Biochemist: The site on this orotate phosphoribosyltransferase, from unclassified Candidatus Omnitrophota, mixes polar loops, charged side chains and exposed hydrophobic groups. How can a minibinder pay for stripping water from such a surface?

The target sequence: MDEKELKDALLKLILEKALRRGDFTLASGKKASFYLDGKQITLDPQGLFLTGKVILAMLHGVKVDAVGGPTLGADPIAAAVSLLSSQSGKPLRAFIVRKEAKKHGTQKMVEGPAIQPGDHVVMLEDVITTGGSVLKAIQDVEALGAKVVKTICLVDRNEGAAKTLDAYGYSPIFNLEDLGVS

The 92-residue starting binder: GKKDDDDDDDDDAKELIKEIKRLVSTLEELEEALEALQKILEEAGDEDGDDDEDREDIEFMIEELEKELEDNIDLLEVLREKMAKILKKRKR

Structural biologist: By replacing that water with well-matched partners. All structures and binding effects here are model predictions, not experimental findings. Each design is compared with the reference, the best so far. Swapped residues are the binder's, and their partners are the target's.

Biochemist: Take Glu64Lys/Asp74Asn, in the binder's second helix. Glu64 grazes Leu36; Asp74 hydrogen-bonds to Ser133 and salt-bridges Lys136. Does this retain, exceed or fall short of the starting binding?

Structural biologist: It is predicted to fall short. Lys64 packs on Tyr35, but Asn74 loses the salt bridge, and binder Asp71 loses hydrogen bonds to Thr130 and Gly131. Either swap could be responsible.

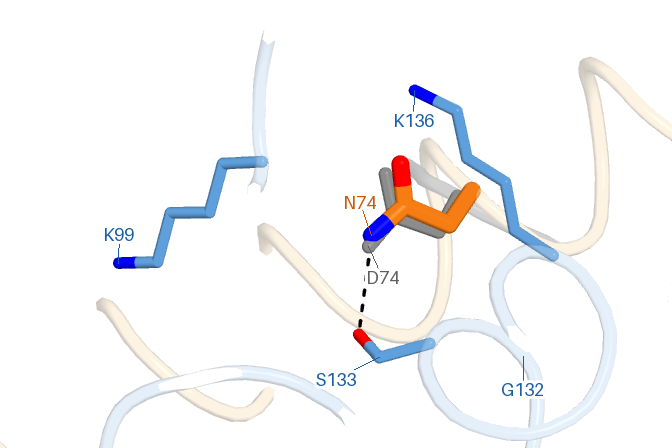
Asp74Asn near Ser133 and Lys136, with the old side chain gray, the new orange and target residues blue. Each close-up shows one of several predicted models, with close polar atoms joined by dashes; the description keeps to bonds found in a majority of the models.

Biochemist: In Asn72Thr/Leu75Asn, Asn72 starts out brushing Thr130, and Leu75 rests on Gly132. Stronger or weaker?

Structural biologist: Far weaker, by prediction, with no reliable pose. A polar amide may cover glycine less well than leucine does.

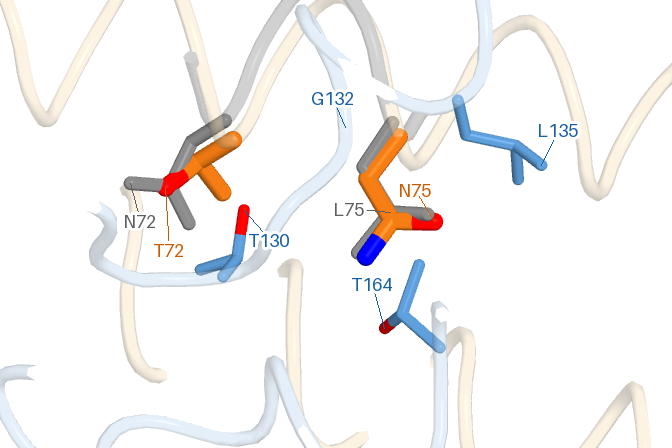
Asn72Thr/Leu75Asn near Thr130 and Gly132.

Biochemist: Asp71 hydrogen-bonds along the target's Thr129–Ser133 loop, while Asp74 and Glu77 pair with Lys136. Does Asp71Tyr/Asp74Glu/Glu77Lys strengthen or weaken the complex?

Structural biologist: It greatly weakens the modelled complex, leaving no dependable placement. Crowding the loop and setting lysine against lysine are both plausible costs.

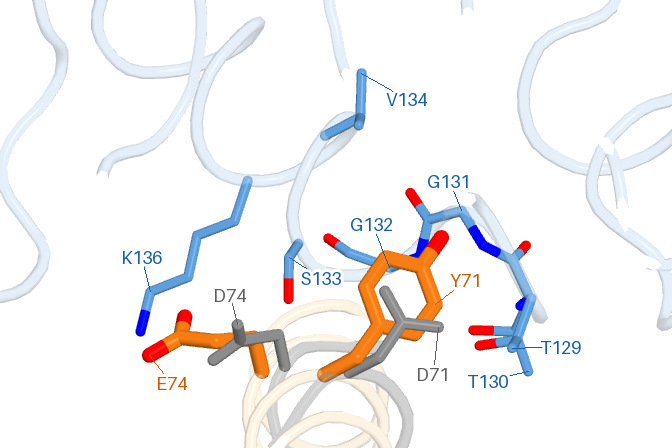
Asp71Tyr and Asp74Glu laid onto the earlier pose, beside Thr129–Val134 and Lys136.

Biochemist: Leu37, in the binder's first helix, has no steady partner. Does Leu37Phe retain the reference's binding?

Structural biologist: It is expected to retain it. The ring reaches Leu26, apparently adding little, so the reference stays.

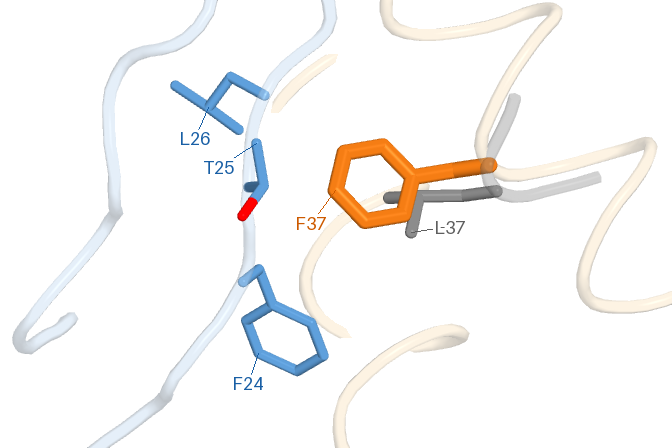
Leu37Phe near Phe24 and Leu26.

Biochemist: Phe60 lies against Tyr35 and Asp37, and Leu75 against Gly132. Is Phe60Val/Leu75Gly stronger or weaker?

Structural biologist: Weaker, in the prediction. Val60 meets Arg20 and Asp37, while Gly75 hardly reaches Gly132. Both swaps shed hydrophobic surface, and glycine may also loosen the helix.

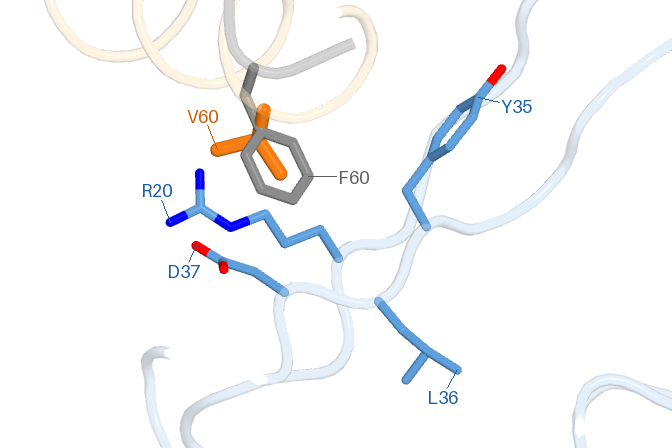
Phe60Val near Arg20, Tyr35 and Asp37.

Biochemist: Ala33 skims Leu26 and Ala27; Val78 sits against Leu135, Lys136 and Gln139. What does Ala33Ile/Val78Arg do to the complex?

Structural biologist: The model has it sharply weakened, with no trustworthy pose. Arginine beside Lys136 could be repelled, though the isoleucine may contribute.

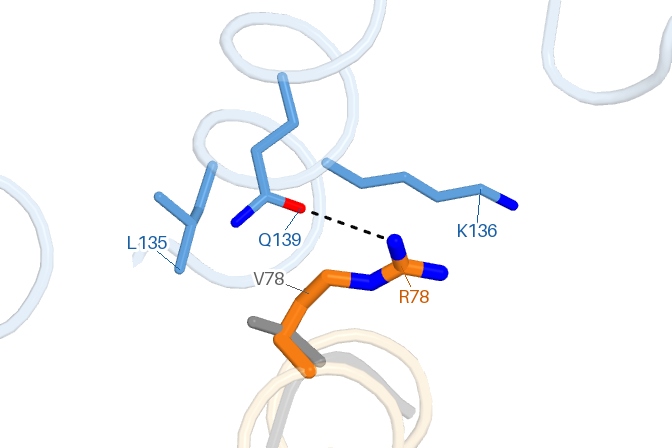
Val78Arg near Leu135, Lys136 and Gln139.

Biochemist: Glu70 salt-bridges Lys99, and Asp71 holds the loop. Does Glu70Tyr/Asp71Ser match the reference?

Structural biologist: It falls far short in the calculation, without a settled pose. Both carboxylates go, and serine is probably too short to span the loop's donors.

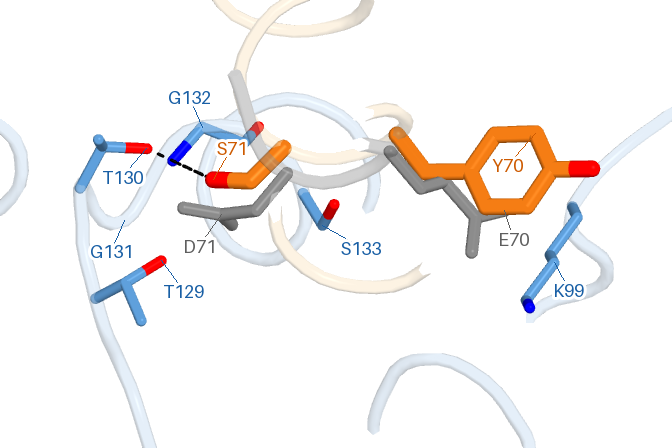
Glu70Tyr/Asp71Ser near Lys99 and Thr129–Ser133.

Biochemist: And Asp71Tyr alone, replacing those loop hydrogen bonds: stronger or weaker?

Structural biologist: Much weaker, as modelled, and no convincing pose emerges, so this swap suffices. Loops like this often cradle phosphate with their backbone NH groups. A compact carboxylate can plausibly mimic that, whereas a bulky ring cannot.

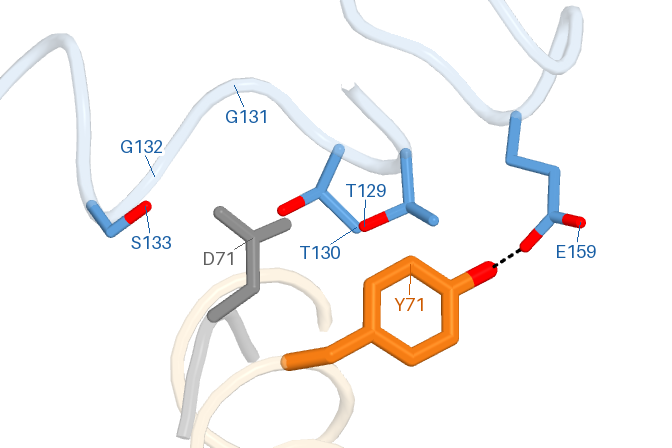
Asp71Tyr beside Thr129–Ser133 and Glu159.

Biochemist: Val78 packs against Leu135 and Lys136. Does Val78Glu strengthen or weaken the complex?

Structural biologist: It is predicted to weaken it severely, with the placement uncertain. Since both charges have now fared badly here, the spot probably prefers compact nonpolar packing.

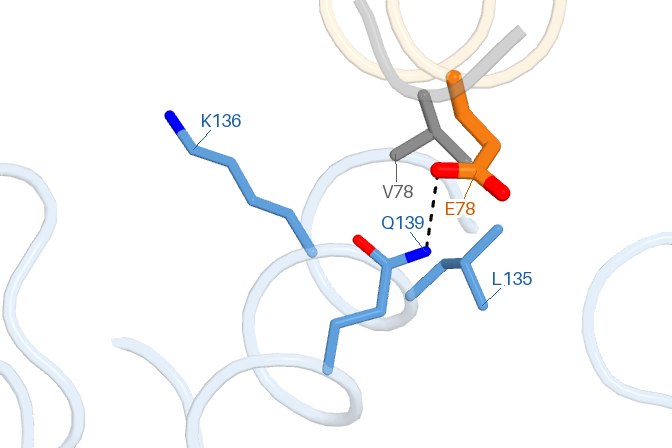
Val78Glu near Leu135, Lys136 and Gln139.

Biochemist: Ala33 only brushes Leu26 and Ala27. Does Ala33Glu retain, exceed or fall short of the reference's binding?

Structural biologist: It exceeds it in the model and becomes the reference. Glu33 packs on Leu26, probably helped by its length. Elsewhere, binder Lys67 gains a hydrogen bond to Val127's backbone.

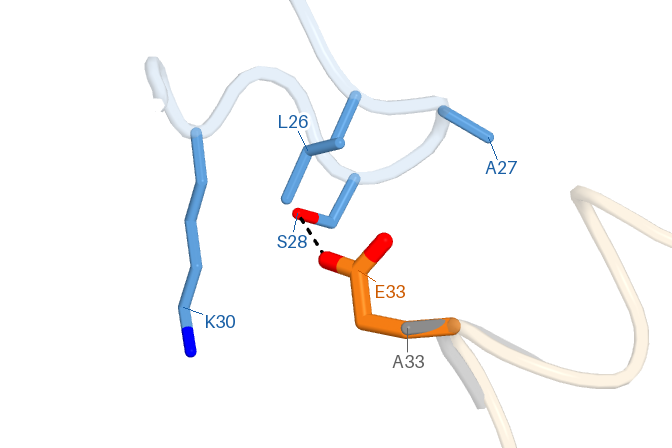
Ala33Glu near Leu26, Ala27 and Ser28.

Biochemist: Glu53 grazes Arg20, Phe60 leans on Tyr35, and Leu75 covers Thr130 and Gly132. Is Glu53Asp/Phe60Ile/Leu75Ile stronger or weaker?

Structural biologist: Far weaker, by prediction, and it finds no reliable pose. Isoleucine is hydrophobic too, so shape may matter, but the swaps cannot be separated.

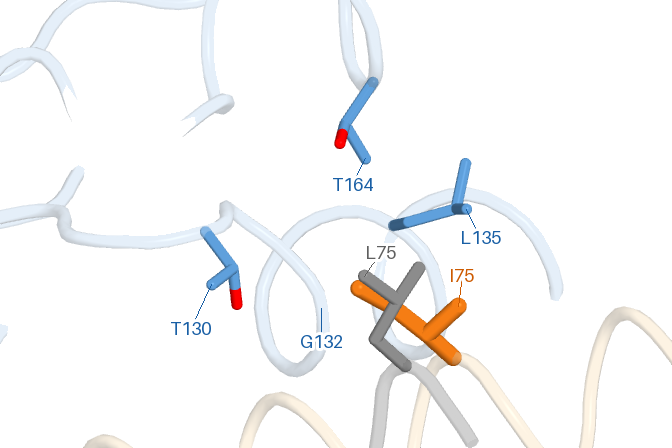
Leu75Ile near Thr130, Gly132 and Leu135.

Biochemist: Phe60 touches Tyr35, while Asp71 and Leu75 meet the loop. Does Phe60Met/Asp71His/Leu75Tyr strengthen or weaken the complex?

Structural biologist: It weakens the computed complex, and the binder sits differently. Met60 meets Leu135, His71 hydrogen-bonds to Arg157 and Glu159, and Tyr75 rests on Arg20 and Tyr35. These contacts apparently cannot replace the grip on the loop.

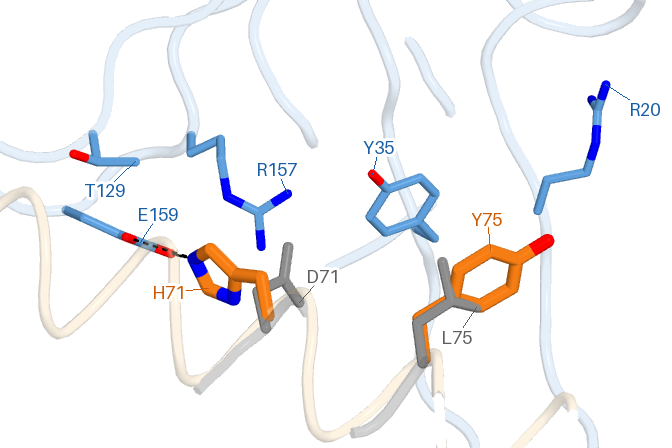
Asp71His and Leu75Tyr with Arg20, Tyr35, Arg157 and Glu159, the old binder laid onto the new pose.

Biochemist: Glu63 sits near the like-charged Asp37. Glu64 contacts Tyr35 and Arg157; Lys67 pairs with Asp126 and bonds to Val127's backbone. How does Glu63Ala/Glu64Asp/Lys67Gln compare?

Structural biologist: It exceeds the reference's predicted binding and takes its place. Ala63 removes the repulsion. Asp64 keeps its partners and adds a hydrogen bond to Leu36's backbone, while Gln67 keeps Val127 but gives up the salt bridge. No single swap can be credited.

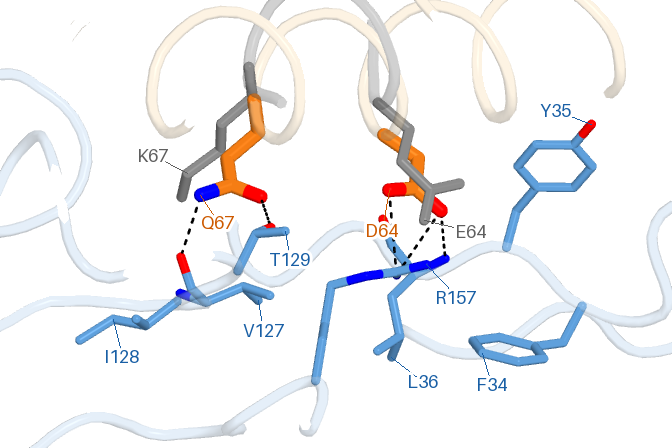
Glu64Asp and Lys67Gln near Tyr35, Leu36, Val127 and Arg157.

Biochemist: Asp74 now bridges Lys99 and Lys136 and hydrogen-bonds to Ser133. Is Asp74Glu stronger or weaker?

Structural biologist: Much weaker in the model. Glu74 still pairs with Lys136 but loses Lys99 and the Ser133 hydrogen bond. The charge is unchanged, so the extra methylene probably misplaces the carboxylate.

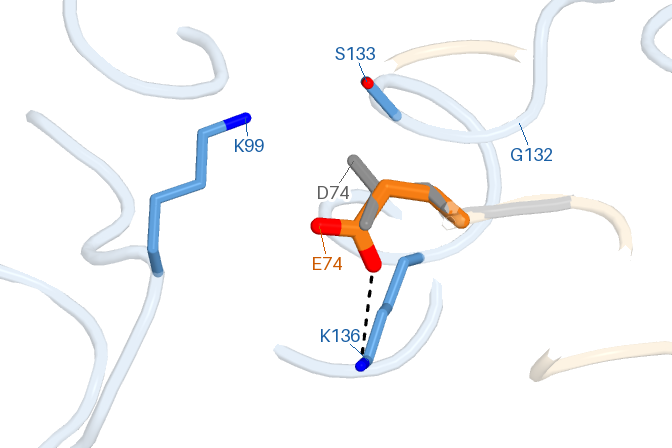
Asp74Glu near Lys99, Ser133 and Lys136.

Biochemist: Asp57 salt-bridges Arg20, Met61 packs on Phe24 and Tyr35, and Gln67 bonds to Val127. What does Asp57Met/Met61Phe/Gln67Asn do?

Structural biologist: It weakens the predicted complex. Phe61 and Asn67 keep those contacts, but Met57 scarcely reaches Arg20, making the lost salt bridge a plausible cause.

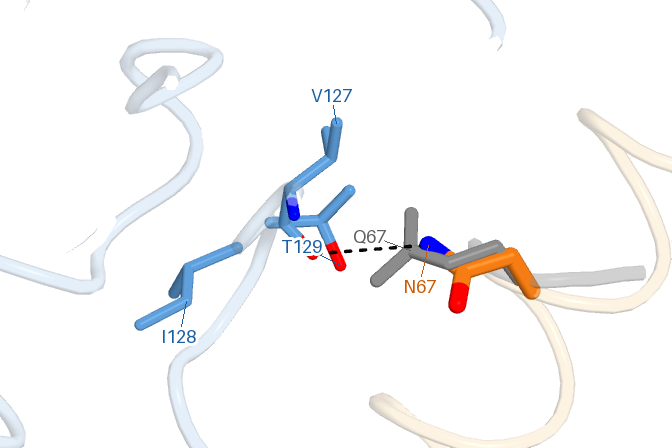
Gln67Asn near Val127, Ile128 and Thr129.

Biochemist: Glu33 packs on Leu26 and hydrogen-bonds to Ser28. Does Glu33Lys retain the reference's binding?

Structural biologist: It is predicted to retain it, and Glu33 stays. Lysine loses the hydrogen bond but still lies on Leu26, suggesting that reach matters more than charge.

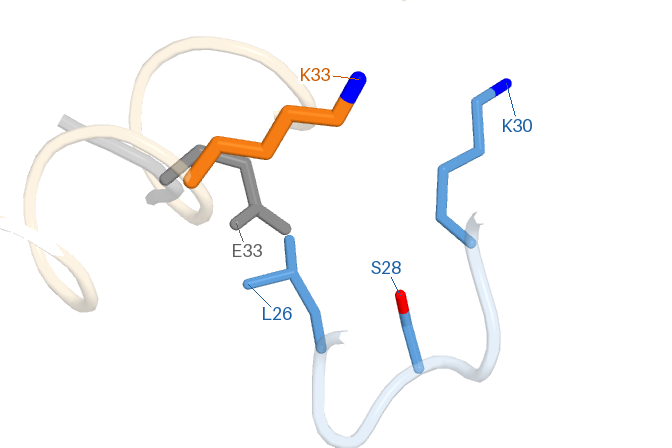
Glu33Lys near Leu26, Ser28 and Lys30.

Biochemist: Glu68 salt-bridges Arg157 but sits near the acidic Glu159; Asn72 skims Thr129 and Thr130. Is Glu68Gln/Asn72Tyr stronger or weaker?

Structural biologist: Stronger, by prediction, making it the reference. Gln68 still packs on Arg157, shedding both salt bridge and repulsion. Tyr72 covers both threonines and hydrogen-bonds to Glu159. Either change, or both, may help.

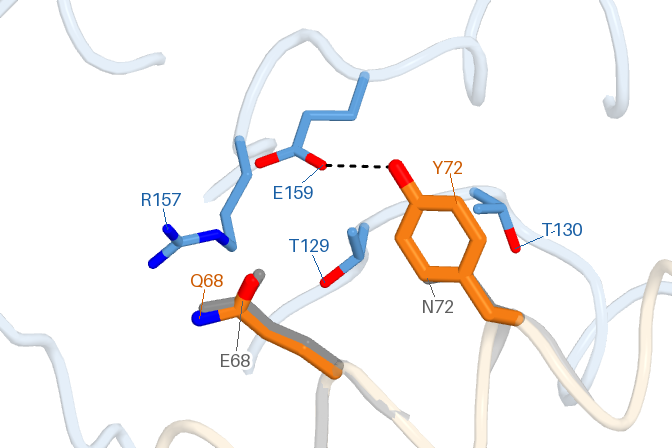
Glu68Gln/Asn72Tyr near Thr129, Thr130, Arg157 and Glu159.

Biochemist: Phe60 now nestles among Ala18, Arg20 and Tyr35–Asp37, and Asp71 still grips the loop. Does Phe60Tyr/Asp71Val strengthen or weaken the complex?

Structural biologist: It drastically weakens the modelled complex, leaving no credible pose. Valine's side chain cannot accept the loop's hydrogen bonds, a likely cause, though Tyr60 may share the blame.

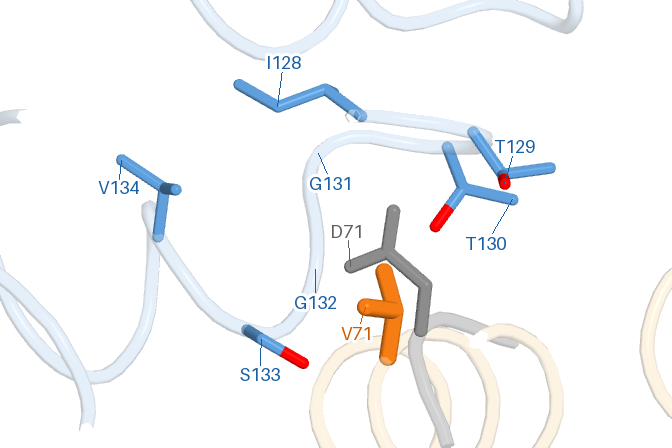
Asp71Val laid onto the earlier pose, beside Ile128–Val134.

Biochemist: Which design is best overall?

Structural biologist: The one carrying Ala33Glu/Glu63Ala/Glu64Asp/Lys67Gln/Glu68Gln/Asn72Tyr. It is predicted to bind far better than the start, with a confidently modelled interface.

Its sequence: GKKDDDDDDDDDAKELIKEIKRLVSTLEELEEELEALQKILEEAGDEDGDDDEDREDIEFMIADLEQQLEDYIDLLEVLREKMAKILKKRKR

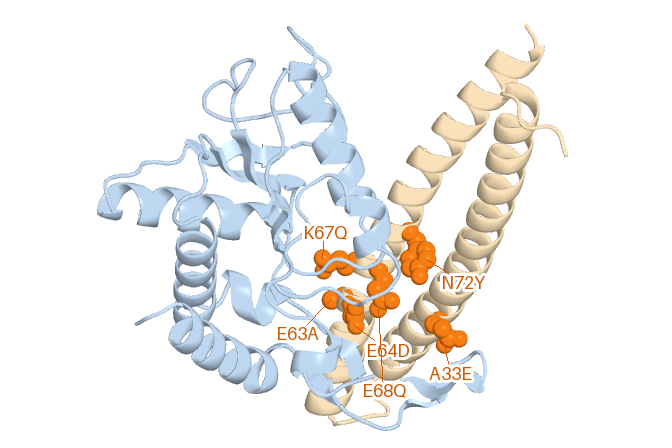
The final complex, with the target pale blue, the binder pale orange and side chains changed from the start as orange spheres.

Biochemist: So what does this target want from a binder?

Structural biologist: The predictions favor two precisely placed aspartates: binder Asp71 in the target's Thr129–Ser133 loop, and Asp74 reaching Lys99, Ser133 and Lys136. Every design replacing either fares worse. They also favor nonpolar Val78 against Leu135, and a long side chain at binder position 33 lying on Leu26.

The evidence is less direct where swaps come only in groups. There the predictions favor keeping binder Phe60 by Tyr35, Leu75 over Gly132 and Asp57 opposite Arg20. They also support Asp64 and Gln67 bonding to target backbone, Tyr72 over the threonines, and neutral residues at 63 and 68. The things to avoid are bulk or lost charge at 71, extra length at 74, charge at 78, and probably acids facing the target's Asp37 and Glu159.